Researcher: The surface this minibinder covers runs from a set of strands across loops and short helices, with hydrophobic patches bordered by charged side chains. It belongs to NADH-quinone oxidoreductase subunit C from an unclassified member of the Acidobacteriota.

The target sequence is MVKRFRAKFGTALLEAIEDRKQAILTVERAKLVEISLYLRDEEKFDMLSSLTAVDWPKREKRFDVVLDLYSFPKNERLRLKVHAADAEEVPSVVSVWSAANWQEREVFDMFGIVFSGHPDLKRILLPDEWQGYPLRKDYDILQQDTAWVRENLGIESGQ

The starting binder, 64 residues long, is MDKYEELYELEIKLQQLRSKLSMIKKELKKNASPEGKKELYALIYEFIEVALKYQKVVEELEEQ

Predicted complex (target, then binder):
């Protein structure tokens, strides 16, 4: 699979790592939808099992968006990654796997990563008044130090 | 322990919390209450704690 992938996508493949359990492909962000369609249709990765993000706050492109793919016909896993700086948008893959809909909303909700082309990108877990993105490594969870939070949950900002 | 097994266990916990969050948010739209808001925020903080653990395991896989 990796050999066919490299032959087809060339320079859009930024890194390929073969782990004992799966390949990990890091690809150019702008090619994500095209690559996702290939992986679904030609390589038979018919399931998106999870879509997550990792924050590496000291990197220029601080976010990794990580897609864990599965092929039922092949009984095979694949990890697909893109890098994104803060404020860089990631193409939505909802058109490729419908399961991405709520997972992209959750990543947006938790990290502030915008998925361009998503049909309804809104917070899904946090209330609308929530300030900030709590899975960013530089987020202070005590920023929600409102009078309500202190009074009702017993959480103090540390003063 | 296998890192993929750990991710699976954390993913189950996250799915349980997502379901609870979905239910309480729906109830609060129907019947707002201080008790319901307290439960919502408690579940949010638990979700964040578990999600940070999940992210850490993903990081460990990336670092090899």
């Amino acid at each position: 699979m990796v050999k066919r992938f490299r032959a087809k996508f060339g320079t859009a493949l930024l890194e390929a790592i073969e782990d004992r359990k799966q390949a990990i492909l890091t690809v150019e962000r702008a090619k994500l939808v095209e690559i996702s369609l290939y992986l679904r249709d030609e390589e038979k990765f018919d399931m998106l099992s999870s879509l997550t993000a990792v924050d590496w706050p000291k990197r220029e492109k601080r976010f990794d968006v990580v897609l864990d793919l599965y092929s039922f016909p092949k009984n095979e896993r694949l990890r697909l990654k893109v890098h994104a700086a803060d404020a860089e948008e990631v193409p939505s893959v909802v058109s490729v796997w419908s399961a991405a809909n709520w997972q992209e909303r959750e990543v947006f909700d938790m990290f502030g990563i915008v998925f361009s082309g998503h049909p309804d990108l809104k917070r899904i877990l946090l209330p609308d008044e929530w300030q900030g993105y709590p899975l960013r490594k530089d987020y202070d969870i005590l920023q929600q130090d409102t009078a309500w939070v202190r009074e009702n949950l017993g959480i103090e900002s540390g003063q | 322990m296998d890192k993929y097994e750990e991710l699976y266990e954390l993913e189950i916990k996250l799915q349980q919390l997502r379901s609870k969050l979905s239910m309480i948010k729906k109830e609060l739209k129907k019947n707002a209450s201080p008790e319901g808001k307290k439960e919502l925020y408690a579940l949010i903080y638990e979700f964040i704690e578990v999600a940070l653990k999940y992210q850490k395991v993903v990081e460990e896989l990336e670092e090899q």

How does it sit?

Modeller: Every structure and binding outcome here is a computer prediction, not a measurement. The binder's second helix supplies most of the interface, reaching from the target's Trp148 past Trp130 and Leu135 to Val54 and Trp56. The first helix adds mainly polar contacts.

Researcher: Take a candidate with arginine in place of both Lys37 and Leu52, which rest against the target's Trp148 and Leu135, respectively. What happens?

Modeller: Predicted binding is essentially unchanged, so the starting design remains the current lead. Arg37 keeps the Trp148 contact and forms a salt bridge with target Glu129, while Arg52 hydrogen-bonds to the backbone of target Pro134. These polar gains may only offset the lost leucine packing.

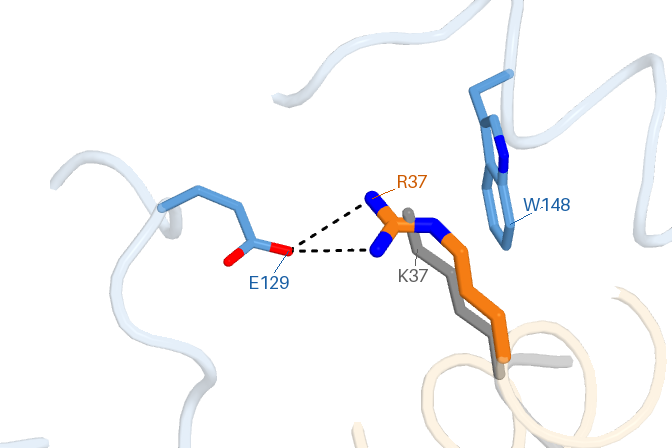
Arginine in place of binder Lys37, with the old side chain gray, the new one orange, and target Glu129 and Trp148 blue. These views use one predicted model apiece and draw its polar contacts as dashes; the text counts only contacts that most of the models share.

Researcher: What about isoleucine in place of Leu21, which touches target Leu125, with aspartate in place of Ala51, which touches target Leu135?

Modeller: The pair leaves predicted binding about the same and is not kept. Both contacts persist. Asp51 lies near the like charge of target Glu106, and binder Glu11 near target Asp68; the contacts don't explain why this costs nothing apparent.

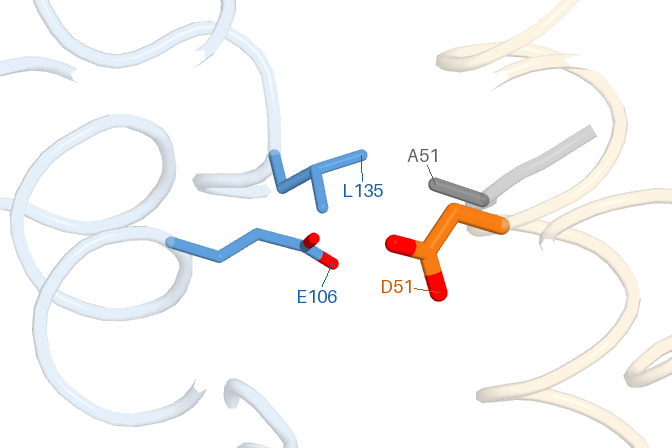
Aspartate in place of binder Ala51, with target Glu106 and Leu135.

Researcher: And arginine in place of Lys37 alone, where the lysine meets target Trp148?

Modeller: Predicted binding is unchanged, as is the current lead. Arginine again reaches target Glu129 while touching Trp148. The salt bridge may barely repay the cost of drawing its charges away from water.

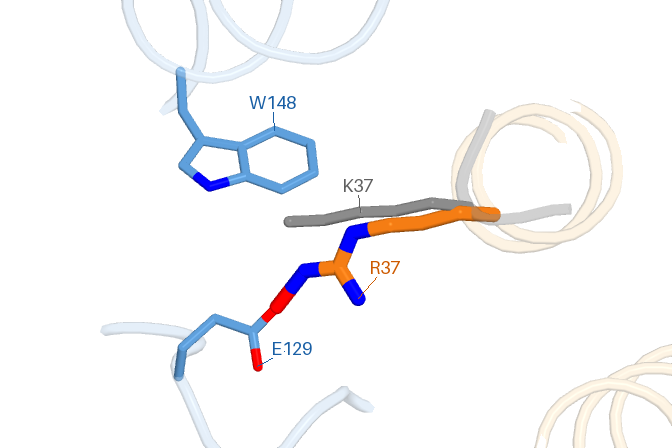
Arginine in place of binder Lys37, beside target Glu129 and Trp148.

Researcher: Binder Tyr4 hydrogen-bonds to the target's Asp19 and Gln22 and leans on its Lys21 and Gln22. What does glutamate in place of Tyr4 do?

Modeller: It makes no real difference to predicted binding, and the current lead stands. Glu4 trades those contacts for a salt bridge with target Lys21, while contacts shift along the binder's second helix. The exchange appears roughly even.

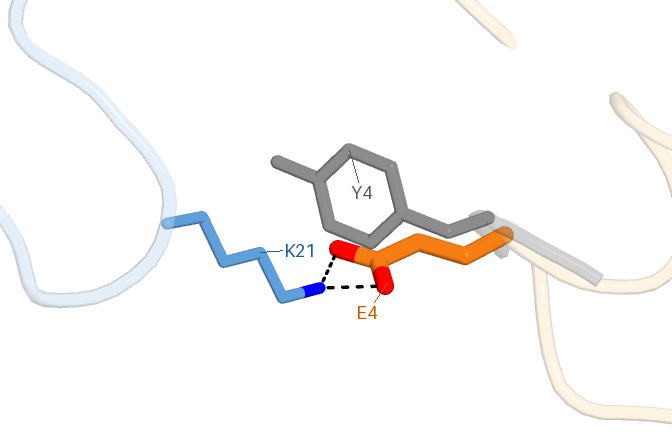
Glutamate in place of binder Tyr4 near target Lys21, with the old binder laid onto the new pose.

Researcher: Consider glycine in place of Gln55, which hydrogen-bonds to the backbone of target Asp55 and touches target Phe111.

Modeller: Predicted binding holds level, and glycine is not adopted. It makes no lasting contact with the target, which suggests that the glutamine's interactions contribute little in this design.

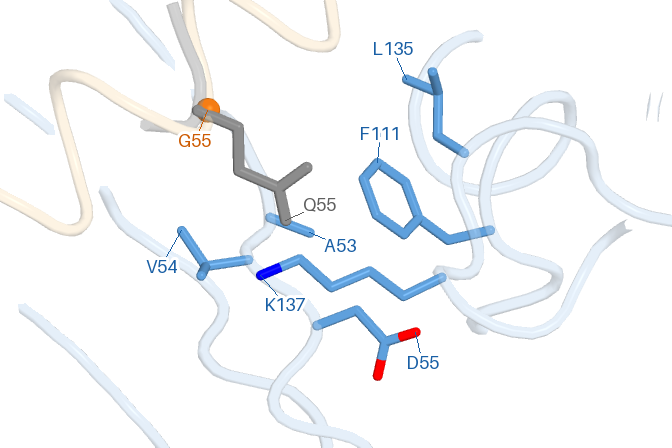
Glycine in place of binder Gln55, with target residues including Asp55 and Phe111.

Researcher: Another candidate has arginine in place of Leu52 and leucine in place of Glu62. Leu52 touches target Leu135; Glu62 forms a salt bridge with target Lys81 but sits near target Asp64.

Modeller: Predicted binding is improved, and this becomes the current lead, carrying both substitutions forward. Arg52 bonds to the backbone of target Pro134, and Leu62 settles against target Val54 and Trp56. Replacing a carboxylate near Asp64 with a hydrophobic group plausibly relieves repulsion and adds packing. Arg52 brought no evident gain earlier, but without Leu62 alone the credit stays with the pair.

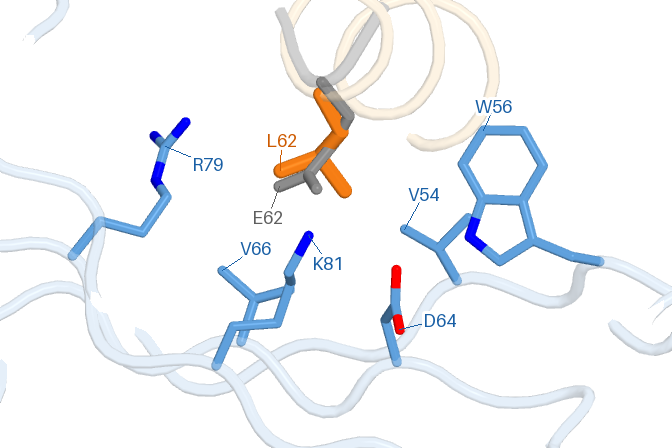
Leucine in place of binder Glu62, with target residues including Val54, Trp56, Asp64 and Lys81.

Researcher: Now arginine in place of Lys25 and leucine in place of Glu59? Lys25 bonds to the target backbone at Ile124 and Leu125. Glu59 lies against target Val54 and Trp56 and pairs with target Lys137.

Modeller: Predicted binding is sharply reduced, so both are discarded. Arg25 touches the same residues without the hydrogen bonds and approaches the positive charge of target Arg105. Leu59 retains the packing but loses the salt bridge, and packing thins elsewhere. Either substitution could be responsible.

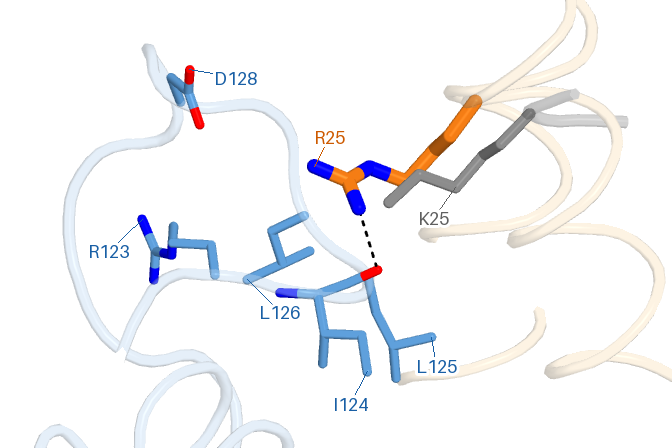
Arginine in place of binder Lys25, with target residues including Ile124 and Leu125.

Researcher: How about valine in place of Leu21 and isoleucine in place of Ala51, at the contacts with target Leu125 and Leu135?

Modeller: This candidate has reduced predicted binding and is set aside. Both new residues keep those partners, but binder Gln55 and Val58 lose touch with target Phe111 and Val54. Beta-branched side chains tend to suit helices less well, and extra bulk at binder position 51 might nudge the helix away, though neither effect is isolated.

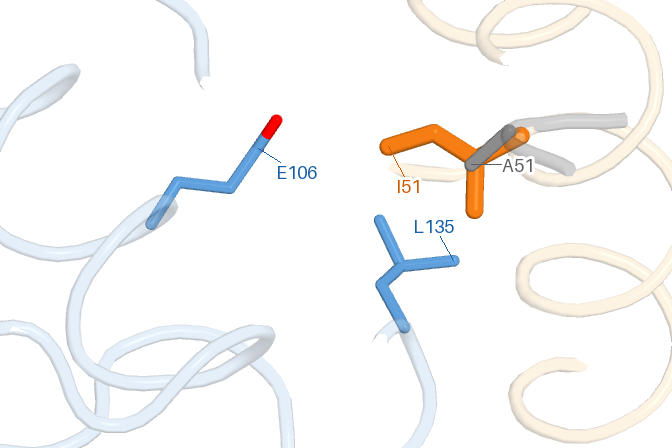
Isoleucine in place of binder Ala51, with target Glu106 and Leu135.

Researcher: Next is phenylalanine in place of Tyr41, which nestles among target Pro127, Trp130 and Trp148, and glutamine in place of Arg52, which bonds to the backbone of target Pro134.

Modeller: Predicted binding stays much the same, so neither is retained. Phe41 keeps the ring's contacts, while Gln52 only grazes target Pro134 and Leu135. Neither the tyrosine hydroxyl nor the arginine's hydrogen bond seems essential.

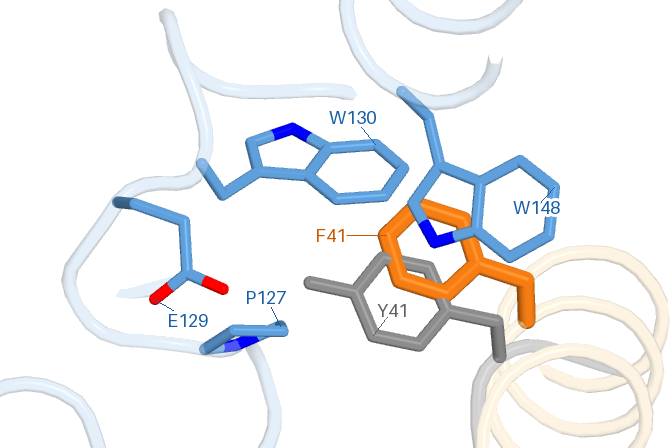
Phenylalanine in place of binder Tyr41, among target Pro127, Glu129, Trp130 and Trp148.

Researcher: What of tryptophan in place of Gln55 and phenylalanine in place of Glu59? Gln55 touches target Phe111, and Glu59 engages target Val54, Trp56 and Lys137.

Modeller: There is a large reduction in predicted binding, and the current lead stands. Trp55 meets target Val54, Asp55 and Lys137, and Phe59 meets target Trp56 and Lys137, but the salt bridge is gone. Both candidates lacking Glu59 fare badly, hinting that its charge matters, although crowding by the rings could also contribute here.

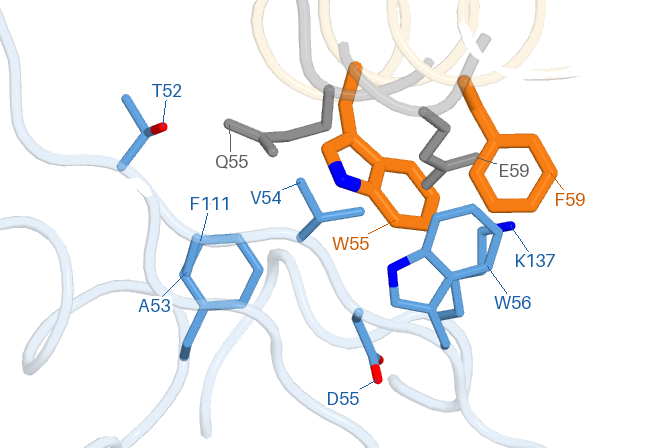
Tryptophan in place of binder Gln55 and phenylalanine in place of Glu59, with target residues including Val54, Trp56 and Lys137.

Researcher: In the current lead, Tyr4 only brushes target Asp19 and Gln22. What does glutamate in place of Tyr4 do here?

Modeller: It improves predicted binding, and Glu4 joins Arg52 and Leu62 in the current lead. The glutamate hydrogen-bonds to target Gln22 and forms a salt bridge with target Arg79. Binder Tyr54 also gains contacts with target Ser50 and Thr52, while Leu62 leaves target Val54. The same substitution was neutral earlier, perhaps because the tyrosine then had more to lose and the glutamate found a different partner.

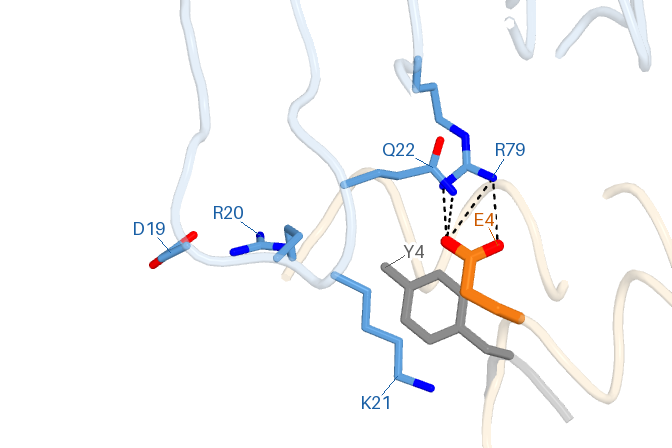
Glutamate in place of binder Tyr4, with target residues including Gln22 and Arg79.

Researcher: Suppose the binder has isoleucine in place of Leu21, next to target Leu125, and leucine in place of Ile44, which contacts target Leu126, Pro127 and Trp130.

Modeller: Predicted binding is unchanged, and the pair is not kept. Ile21 still meets Leu125, and Leu44 exchanges target Trp130 for Leu125. This loop seems to accept either shape of hydrophobic side chain.

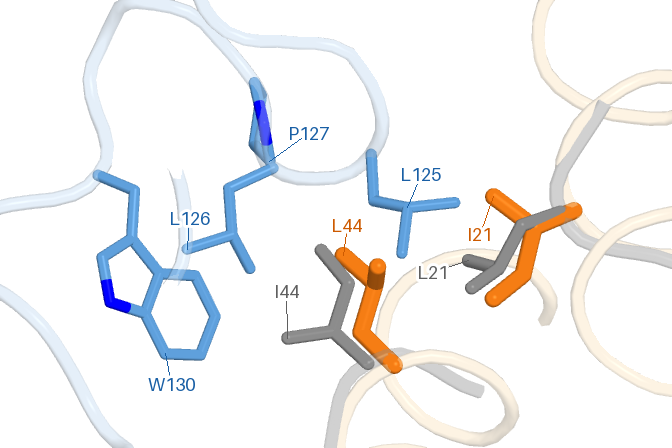
Leucine in place of binder Ile44 and isoleucine in place of Leu21, with target Leu125, Leu126, Pro127 and Trp130.

Researcher: And proline in place of Leu61 with phenylalanine in place of Leu62? Leu61 skims target Arg20, Ile24 and Arg79, while Leu62 now rests on target Ile24 and Lys81.

Modeller: Predicted binding is greatly reduced, and both are dropped. Pro61 has no stable contact, and Phe62 keeps only Ile24. Binder Asp2 and Glu4 also lose their salt bridges to target Lys21 and Arg79. Proline lacks the backbone hydrogen a helix needs and may distort this end, though the larger ring could share the blame.

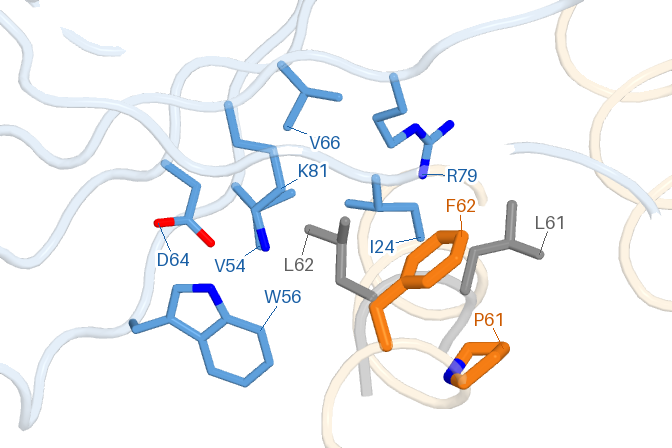
Phenylalanine in place of binder Leu62 and proline in place of Leu61, with target residues including Ile24, Arg79 and Lys81.

Researcher: Take arginine in place of Lys37, which now has no steady partner, with leucine in place of Ile44, beside target Leu126, Pro127 and Trp130.

Modeller: No appreciable change in predicted binding follows, so neither goes forward. Arg37 pairs with target Glu129, and Leu44 keeps Leu126 and Pro127 but not Trp130. Small gains and losses across the interface may cancel.

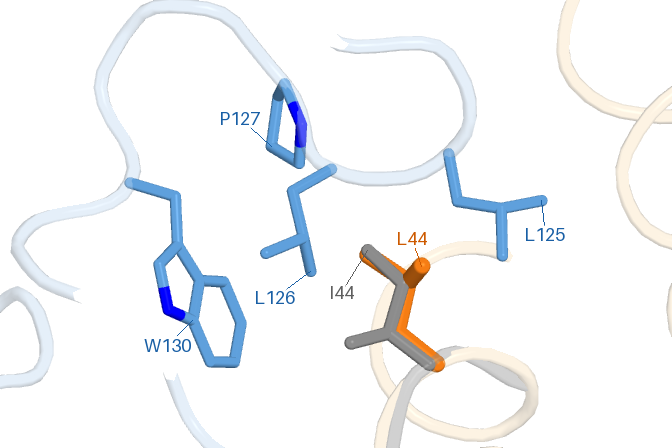
Leucine in place of binder Ile44, with target Leu125, Leu126, Pro127 and Trp130.

Researcher: What about isoleucine in place of Leu21 by itself, at the contact with target Leu125?

Modeller: Predicted binding is about the same, and leucine stays. Isoleucine preserves that contact, probably because it offers similar size and hydrophobicity.

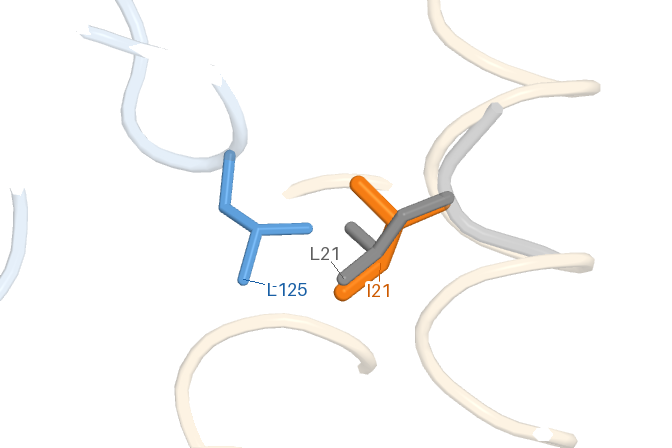
Isoleucine in place of binder Leu21, beside target Leu125.

Researcher: And arginine in place of Lys37 alone in the current lead, where the lysine makes no regular target contact?

Modeller: That leaves predicted binding unchanged, and lysine stays. Arg37 bridges to target Glu129 and touches target Trp148. As in the starting design, these contacts appear to add little.

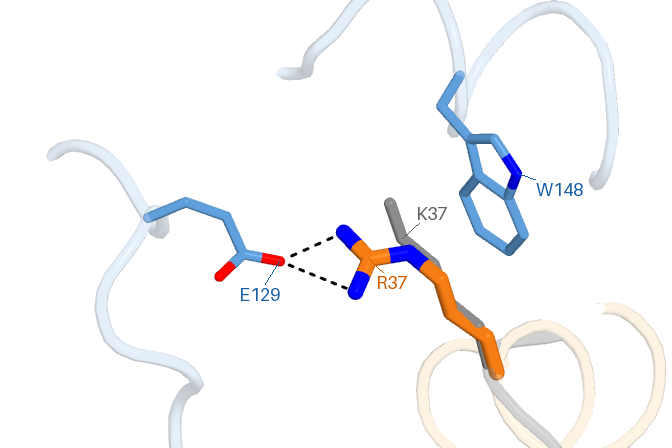
Arginine in place of binder Lys37, with target Glu129 and Trp148.

Researcher: Binder Lys38 lies along target Asn152 and Leu153. What happens with threonine in place of Lys38?

Modeller: Predicted binding holds steady, and so does the current lead. The shorter threonine reaches only Leu153, suggesting that the Asn152 contact is dispensable.

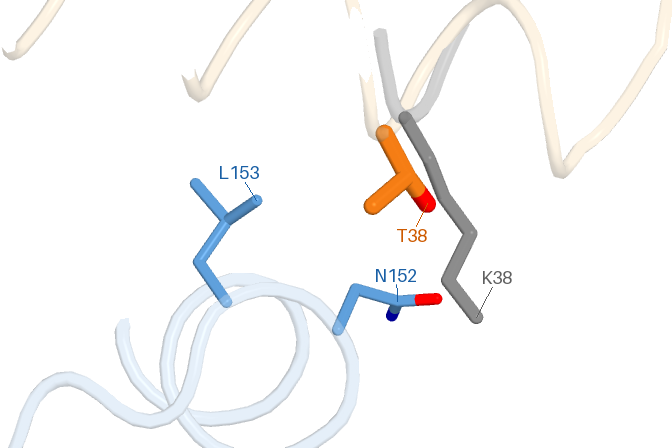
Threonine in place of binder Lys38, with target Asn152 and Leu153.

Researcher: Which design comes out best overall?

Modeller: The one with glutamate in place of Tyr4, arginine in place of Leu52 and leucine in place of Glu62. Its predicted binding is greatly improved over the start, and its interface is modelled with confidence.

Its sequence is MDKEEELYELEIKLQQLRSKLSMIKKELKKNASPEGKKELYALIYEFIEVARKYQKVVEELLEQ

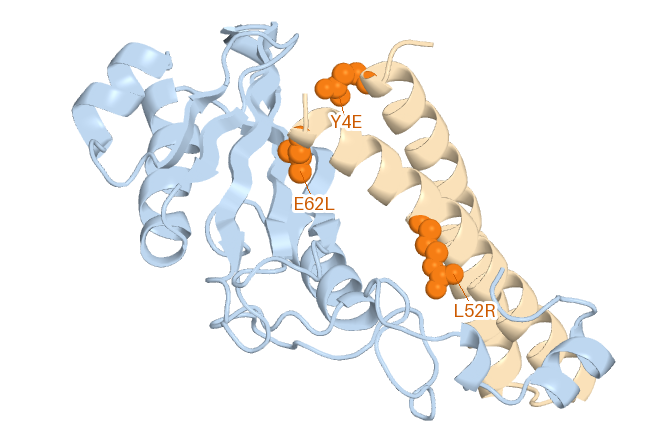
The whole final complex, with the target pale blue, the binder pale orange, and the binder's substituted Glu4, Arg52 and Leu62 as orange spheres.

Researcher: So what does this target want from a binder?

Modeller: The predictions favor a hydrophobic helical face with well-placed charges around it. Binder Tyr41, Ile44, Tyr45, Phe47, Ile48 and Ala51 cover the target's Leu125 to Leu135 stretch and its neighbours, helped by binder Leu21. Similarly sized hydrophobic residues are tolerated at binder positions 21, 41 and 44; the case for 45, 47 and 48 rests on contacts alone.

Toward the strands, they favor leucine at binder position 62, seen together with Arg52, and in that setting glutamate at position 4, within reach of target Arg79. They also favor keeping binder Glu59 opposite target Lys137 and binder Lys25 against the target backbone, although that evidence comes from paired substitutions.

The combinations to avoid in the binder are a hydrophobic residue at 59 with arginine at 25 or tryptophan at 55, valine at 21 with isoleucine at 51, and proline at 61 with phenylalanine at 62. An extra salt bridge from binder position 37 brings no predicted benefit.